Student: A tryptophan sits on a strand of our target, the head-tail adaptor protein from Falsirhodobacter. How does the 82-residue minibinder meet it?

Target: MRMNRPLTLETPMDLPDGMGGVRRQWRALGRLWGDVSAGTVREVSGVYRVSVRVRVRAVPEGSASRPMRGQRLRDGTRAFRIRAVTDEGENLICHAEEET

Starting binder: NEKLSEDEAYKKLSKAIYYSDSDMIVKLFLDNADKMPKAIERLSKKEAAFFYEALMIQAEHRGISGPKYEKVIAAAQAKINQ

Modelled complex:
């Protein structure tokens, strides 16, 4: 079974910072079984970006654990910001960028 | 409110873990907490680690706490550390 790496799905929350602005916090939504592929490195405007495909076992539509654009997958200290989600049979492919 | 045998609890738990079914994981705990420690003993270490975090995430969201919860979490931790 290739999707044997547990990942935590997180959603962003913007909380008041006490100075009239907000700070981004991440709230865990659930655990998923996934497979993280090697990333593609590219430079955009002097900044390196790493695109990563994360395959996860599909969860039902409407489930809080179903990944969506704007959410994040976490594997320990590594985090993957989801830019798009596509179907692949009984799996989902999260097209993500790795955060530094 | 669904009461299960120990074997039924294990089988449903293993399936819920496999499919990342957080709702079923919580339902199994709420309806059958007393059977969960023995069901957890039958899991692999990796399944127990998955269940441990999956349940903790849902417990935070739903305000689950107390002695039954602590016992189930302890059983998962014990399995992970075997």
């Amino acid at each position: 079974m290739r999707m044997n790496r547990p990942l935590t799905l997180e959603t962003p929350m913007d909380l008041p910072d006490g100075m009239g602005g907000v700070r981004r916090q991440w709230r865990a939504l659930g655990r998923l079984w996934g497979d993280v592929s090697a990333g593609t490195v590219r430079e955009v405007s002097g900044v390196y970006r790493v695109s990563v495909r994360v395959r996860v076992r599909a969860v039902p539509e409407g489930s809080a654990s179903r990944p969506m654009r704007g959410q994040r997958l976490r594997d320990g200290t590594r985090a993957f910001r989801i830019r798009a989600v596509t179907d692949e049979g009984e799996n989902l492919i999260c097209h993500a960028e790795e955060e530094t | 409110n669904e009461k299960l045998s120990e074997d039924e609890a294990y089988k449903k738990l293993s399936k819920a873990i496999y499919y990342s079914d957080s709702d079923m994981i919580v339902k199994l705990f709420l309806d059958n907490a007393d059977k969960m420690p023995k069901a957890i003993e039958r899991l692999s270490k990796k399944e127990a680690a998955f269940f441990y975090e999956a349940l903790m995430i849902q417990a935070e969201h739903r305000g689950i706490s107390g002695p039954k919860y602590e016992k189930v979490i302890a059983a998962a931790q014990a399995k992970i550390n075997q």

Tutor: All structures and binding effects here are predicted, not measured. That tryptophan, target Trp33, touches binder Ile17 from helix 1 and Lys46 and Phe50 from helix 4. Helix 4 continues along the target strand to Arg27, while binder Tyr18 meets target Arg57. We compare each mutant with the parent, the best design so far.

Student: Does p.Phe50Tyr leave binding unchanged?

Tutor: No, predicted binding goes down. Phe50 rests against target Arg31, Leu32 and Trp33, and the mutant cannot be placed reliably. The added hydroxyl may lack room or a polar partner.

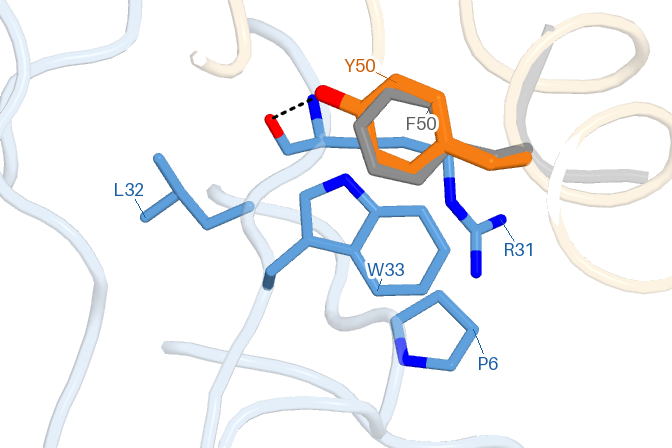
Binder p.Phe50Tyr, old side chain gray and new orange, with target Pro6, Arg31, Leu32 and Trp33 in blue. Each close-up shows one of several predicted models, with close polar atoms joined by dashes; the discussion ignores those that don't recur across predictions.

Student: Could p.Ile57Tyr give a tighter hold?

Tutor: No, the modelled hold is far looser, with no dependable pose. Ile57, on helix 4, lies across target Ala28 through Arg31, where a large ring probably cannot fit.

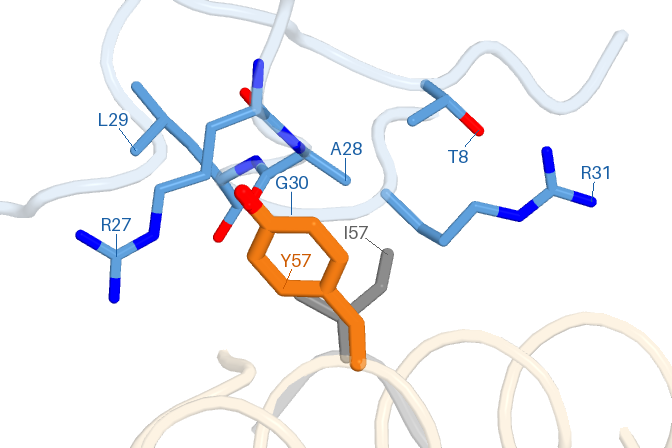
Binder p.Ile57Tyr, laid onto the parent's pose, with target Thr8 and Arg27 through Arg31.

Student: How would you rate p.Tyr19His?

Tutor: Neutral, most likely, by prediction. Tyr19, on helix 1, only grazes target Val59, and histidine similarly brushes Ala58 and Val59.

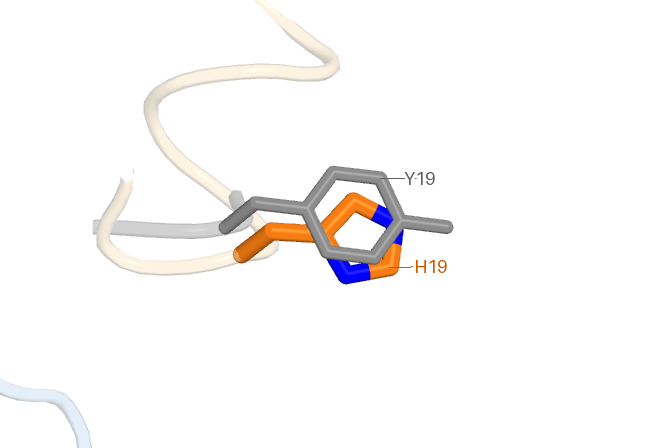
Binder p.Tyr19His, with no target residue close enough to draw.

Student: Is p.His61Phe likely to gain or lose affinity?

Tutor: Likely neither; predicted affinity holds. His61, on helix 4, hydrogen-bonds to target Arg27 and the Ala28 backbone and touches Leu29. Phenylalanine only leans on Arg27, and binder Glu53 loses its salt bridge to target Arg31. Nonpolar contact may offset those losses.

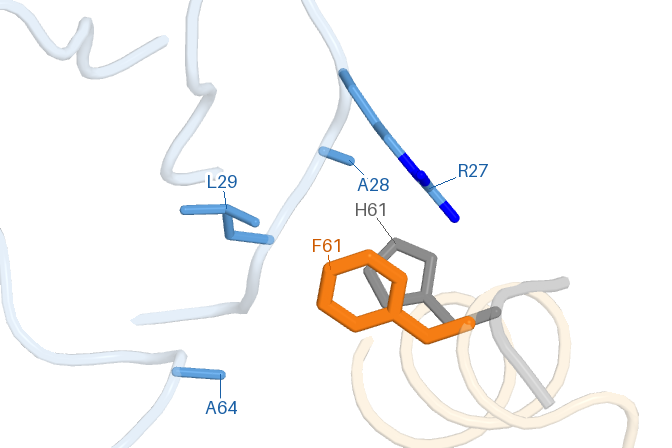
Binder p.His61Phe with target Arg27, Ala28, Leu29 and Ala64.

Student: Does p.His61Leu weaken binding?

Tutor: No, it greatly strengthens predicted binding. The same hydrogen bonds and salt bridge disappear, but leucine nestles against both target Arg27 and Leu29. A nonpolar side chain that reaches both seems to suit this spot. This mutant becomes the parent.

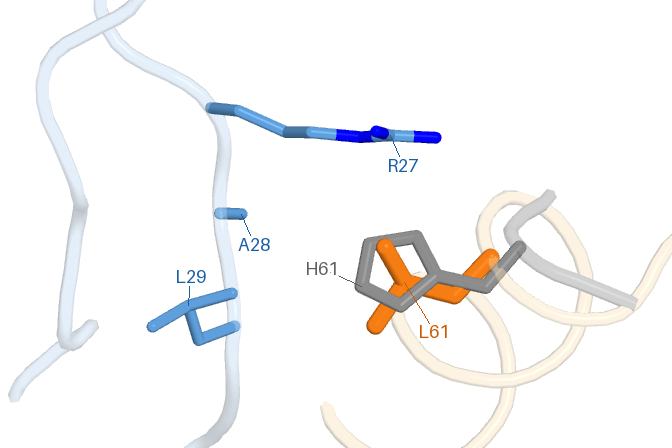
Binder p.His61Leu with target Arg27, Ala28 and Leu29.

Student: Does p.Ile57Met leave binding intact?

Tutor: No, it severely impairs computed binding. Methionine reaches target Thr8 and keeps Ala28 and Gly30, but both it and binder Leu61 lose target Leu29. Its flexible chain may follow the strand less closely.

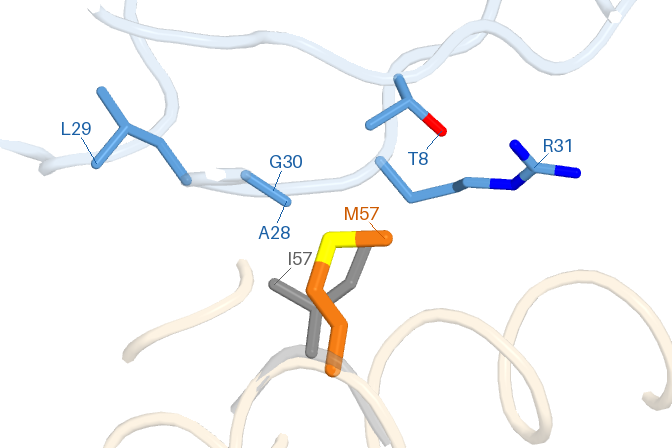
Binder p.Ile57Met with target Thr8 and Ala28 through Arg31.

Student: Is binding unchanged by p.Glu53Ala?

Tutor: Yes, about unchanged in the prediction. In this parent, Glu53 on helix 4 touches target Arg31 without a salt bridge, and alanine keeps that contact. The parent retains glutamate.

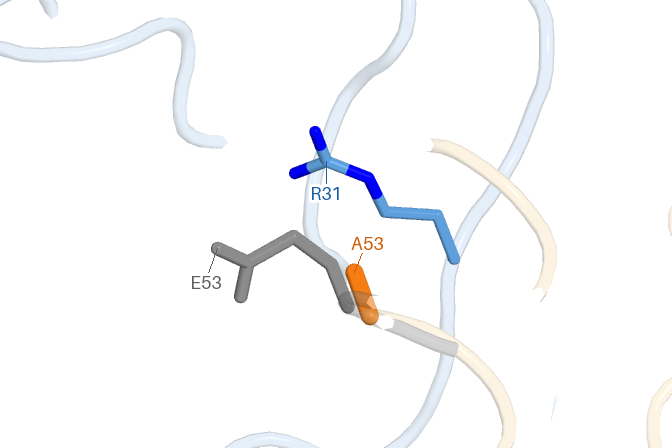
Binder p.Glu53Ala with target Arg31.

Student: Could p.Glu53Arg tighten the hold?

Tutor: No, a much looser hold is expected, and no trustworthy pose emerges. Although the negative charge appears dispensable, a positive one may repel target Arg31, or the longer chain may crowd it.

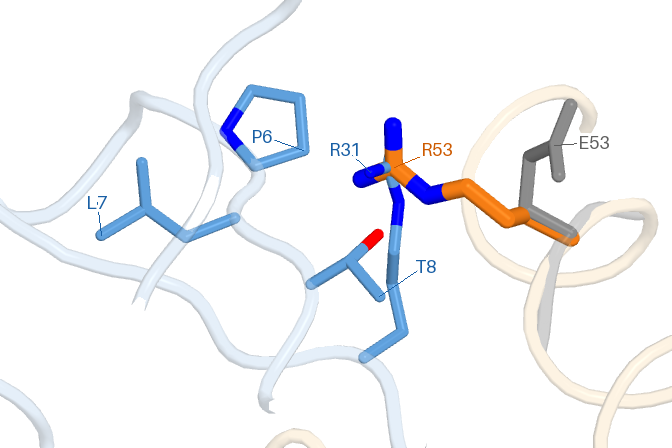
Binder p.Glu53Arg, laid onto the parent's pose, with target Pro6, Leu7, Thr8 and Arg31.

Student: How does p.Ile57Val rate?

Tutor: Very harmful to predicted binding. Valine keeps target Ala28 and Leu29 but loses Gly30. Glycine has no side chain, so isoleucine's extra carbon probably fills the space above it.

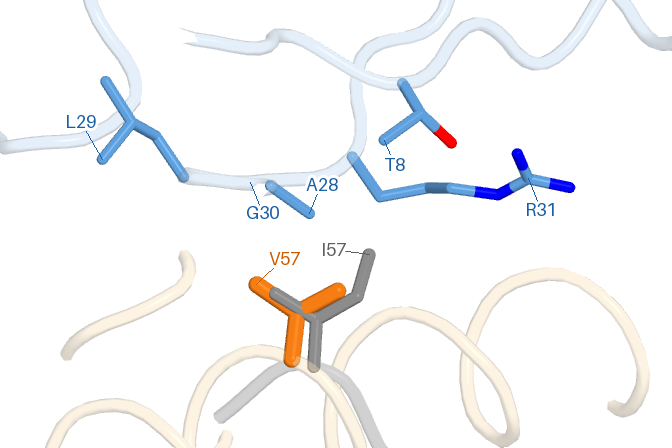
Binder p.Ile57Val with target Thr8 and Ala28 through Arg31.

Student: Should p.Ile17Phe gain or lose affinity?

Tutor: It is predicted to lose affinity. Ile17 presses against target Trp33 and hydrogen-bonds to it through the backbone, whereas phenylalanine hardly reaches it. Binder Tyr18 also loses its backbone bond to target Arg57, suggesting that the ring displaces helix 1.

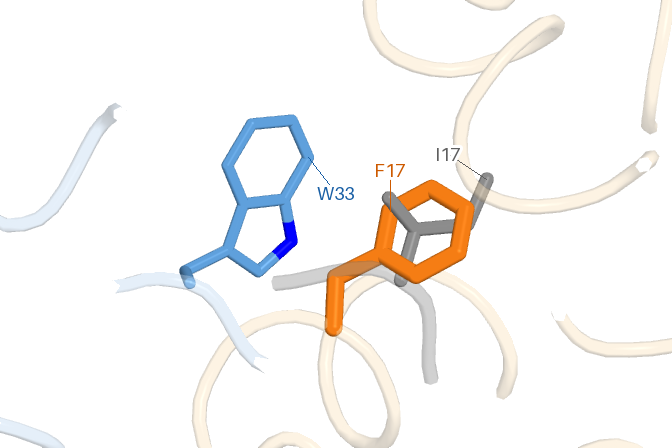
Binder p.Ile17Phe with target Trp33.

Student: Does p.Ile57Asp weaken binding?

Tutor: Yes, sharply in the model, leaving no credible pose. Aspartate puts a short, charged group where isoleucine covers target Ala28, Leu29 and Gly30, and burying that charge is probably costly.

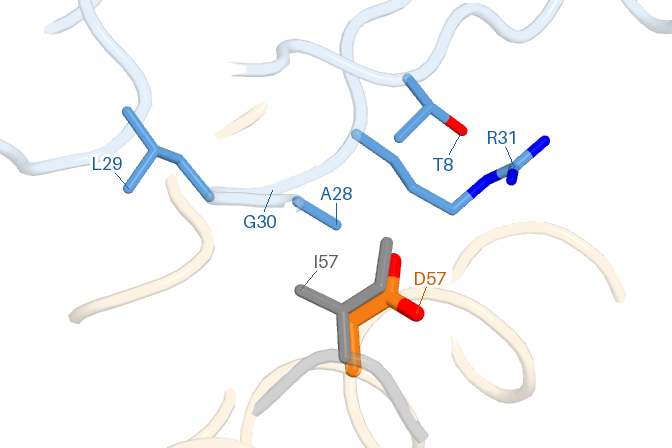
Binder p.Ile57Asp with target Thr8 and Ala28 through Arg31.

Student: Does binding survive p.Val26Ala?

Tutor: Yes, and predicted binding improves, making this the parent. Neither residue at this helix 2 position steadily touches the target. However, binder Asp21 gains contacts with target Val59 and Pro60 and a hydrogen bond to Ser63, so the smaller side chain may let the neighbouring region settle differently.

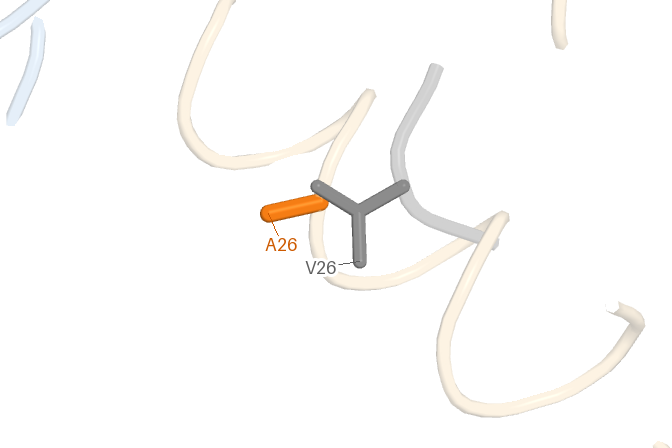
Binder p.Val26Ala, with no target residue close enough to draw.

Student: Does p.Asp23Ser leave binding unchanged?

Tutor: Yes, computed binding is similar, so the parent stays. Serine gives up this helix 2 residue's contact with target Ala64 but preserves its backbone hydrogen bond to Ser65.

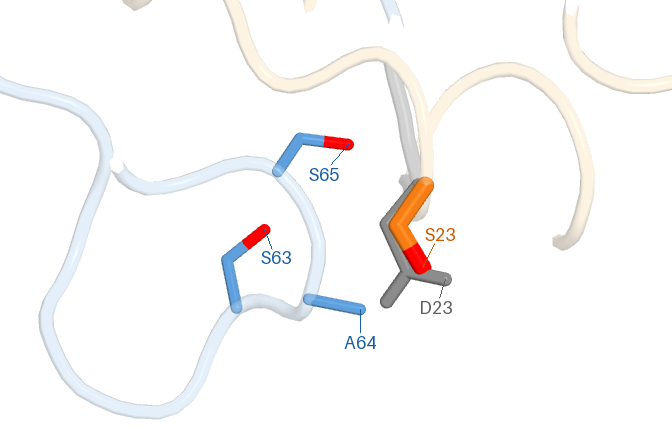
Binder p.Asp23Ser with target Ser63, Ala64 and Ser65.

Student: Could p.Ile57Leu give a firmer grip?

Tutor: No, the predicted grip is far weaker. Leucine keeps target Ala28, Gly30 and Arg31 but misses Leu29. It matches isoleucine in size, so where the chain branches seems to matter.

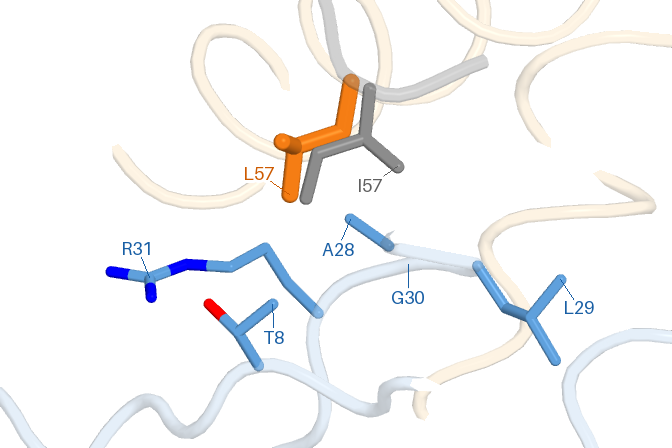
Binder p.Ile57Leu with target Thr8 and Ala28 through Arg31.

Student: What is your rating of p.Tyr19Ser?

Tutor: Very harmful, the prediction says. Tyr19 now skims target Arg57 through Pro60, plus Glu90, and serine misses the last two. Binder Asp21 also loses target Val59, and binder Asp23 loses target Ala64. Such light contacts hardly explain the drop; perhaps a ring, which histidine also has, supports this region.

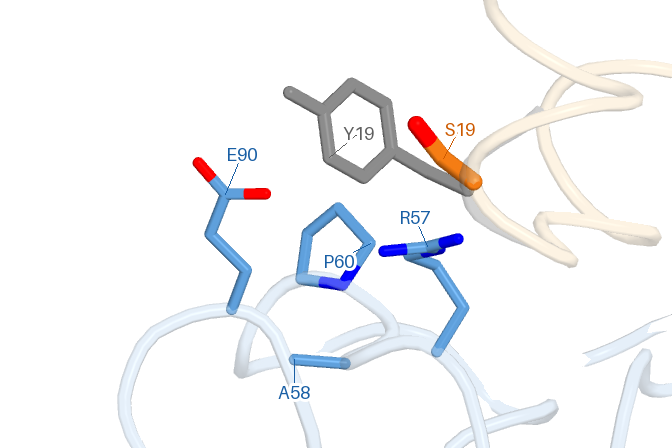
Binder p.Tyr19Ser with target Arg57, Ala58, Pro60 and Glu90.

Student: Would p.Ser20Tyr gain or lose affinity?

Tutor: A large loss is expected. Ser20, in a binder loop, tucks against target Leu32 and hydrogen-bonds to the Trp33 backbone. Tyrosine, probably too bulky, makes no lasting contact. Binder Tyr18 shifts its packing from target Arg57 to Trp33, and binder Asp21 and Ser22 lose target Pro60 and Gly30, respectively.

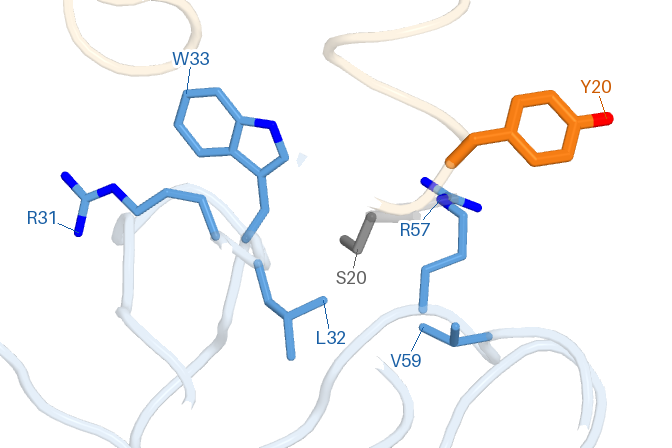
Binder p.Ser20Tyr with target Arg31, Leu32, Trp33, Arg57 and Val59.

Student: Does p.Asp23Gly weaken binding?

Tutor: Yes, predicted binding falls steeply. Contact with target Ala64 goes, as does the backbone bond to Ser65 that serine preserves. Binder Asp21 and Ser22 lose target Val59 and Gly30, respectively. Glycine's flexibility may loosen helix 2.

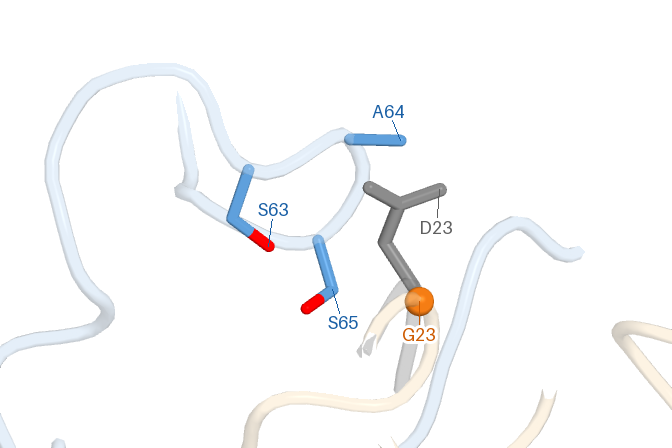
Binder p.Asp23Gly with target Ser63, Ala64 and Ser65.

Student: Does p.Ser22Asn leave binding intact?

Tutor: Yes, and it improves modelled binding, so it is kept. Like serine, asparagine on helix 2 touches target Gly30 and hydrogen-bonds to the Arg31 backbone, but it adds packing against Arg31 and Ser65. Binder Tyr19 also settles onto target Arg57. These gains apparently outweigh binder Asp21 losing target Val59, Pro60 and Ser63.

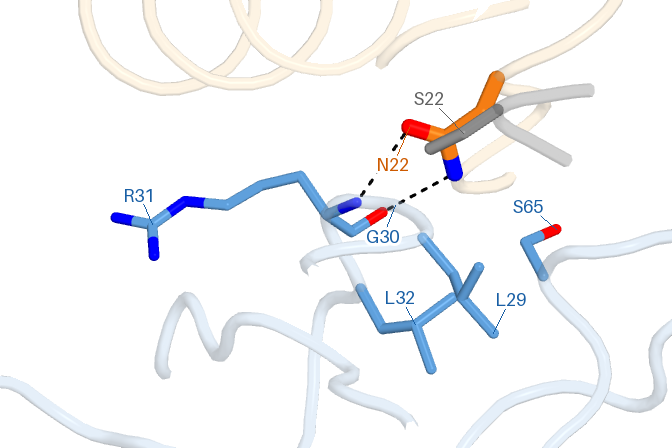
Binder p.Ser22Asn with target Leu29 through Leu32 and Ser65.

Student: Which design ranks highest overall?

Tutor: The p.Ser22Asn/p.Val26Ala/p.His61Leu mutant, predicted to bind far better than the start, with a confidently modelled interface.

Its sequence: NEKLSEDEAYKKLSKAIYYSDNDMIAKLFLDNADKMPKAIERLSKKEAAFFYEALMIQAELRGISGPKYEKVIAAAQAKINQ

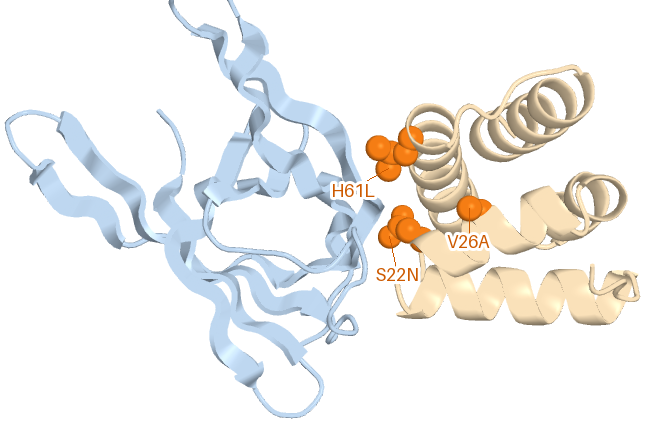
The final complex, target pale blue and binder pale orange, with side chains that differ from the start as orange spheres.

Student: So what does this target want from a binder?

Tutor: The predictions favor closely fitted nonpolar side chains along the target strand from Arg27 to Trp33: binder Ile17, Phe50, Leu61 and especially Ile57, where even similar residues fare badly. Binder Ser20, Asn22, Lys46 and Gln58 add hydrogen bonds to the target backbone, while binder Tyr18 and Tyr19 meet target Arg57.

In the binder, they also favor a ring at 19, a small residue at 20 and alanine over valine at 26, and they tolerate serine at 23 and alanine at 53. They disfavor aromatic bulk at 17, 20 or 57, a hydroxyl on Phe50, arginine at 53, aspartate at 57 and glycine at 23.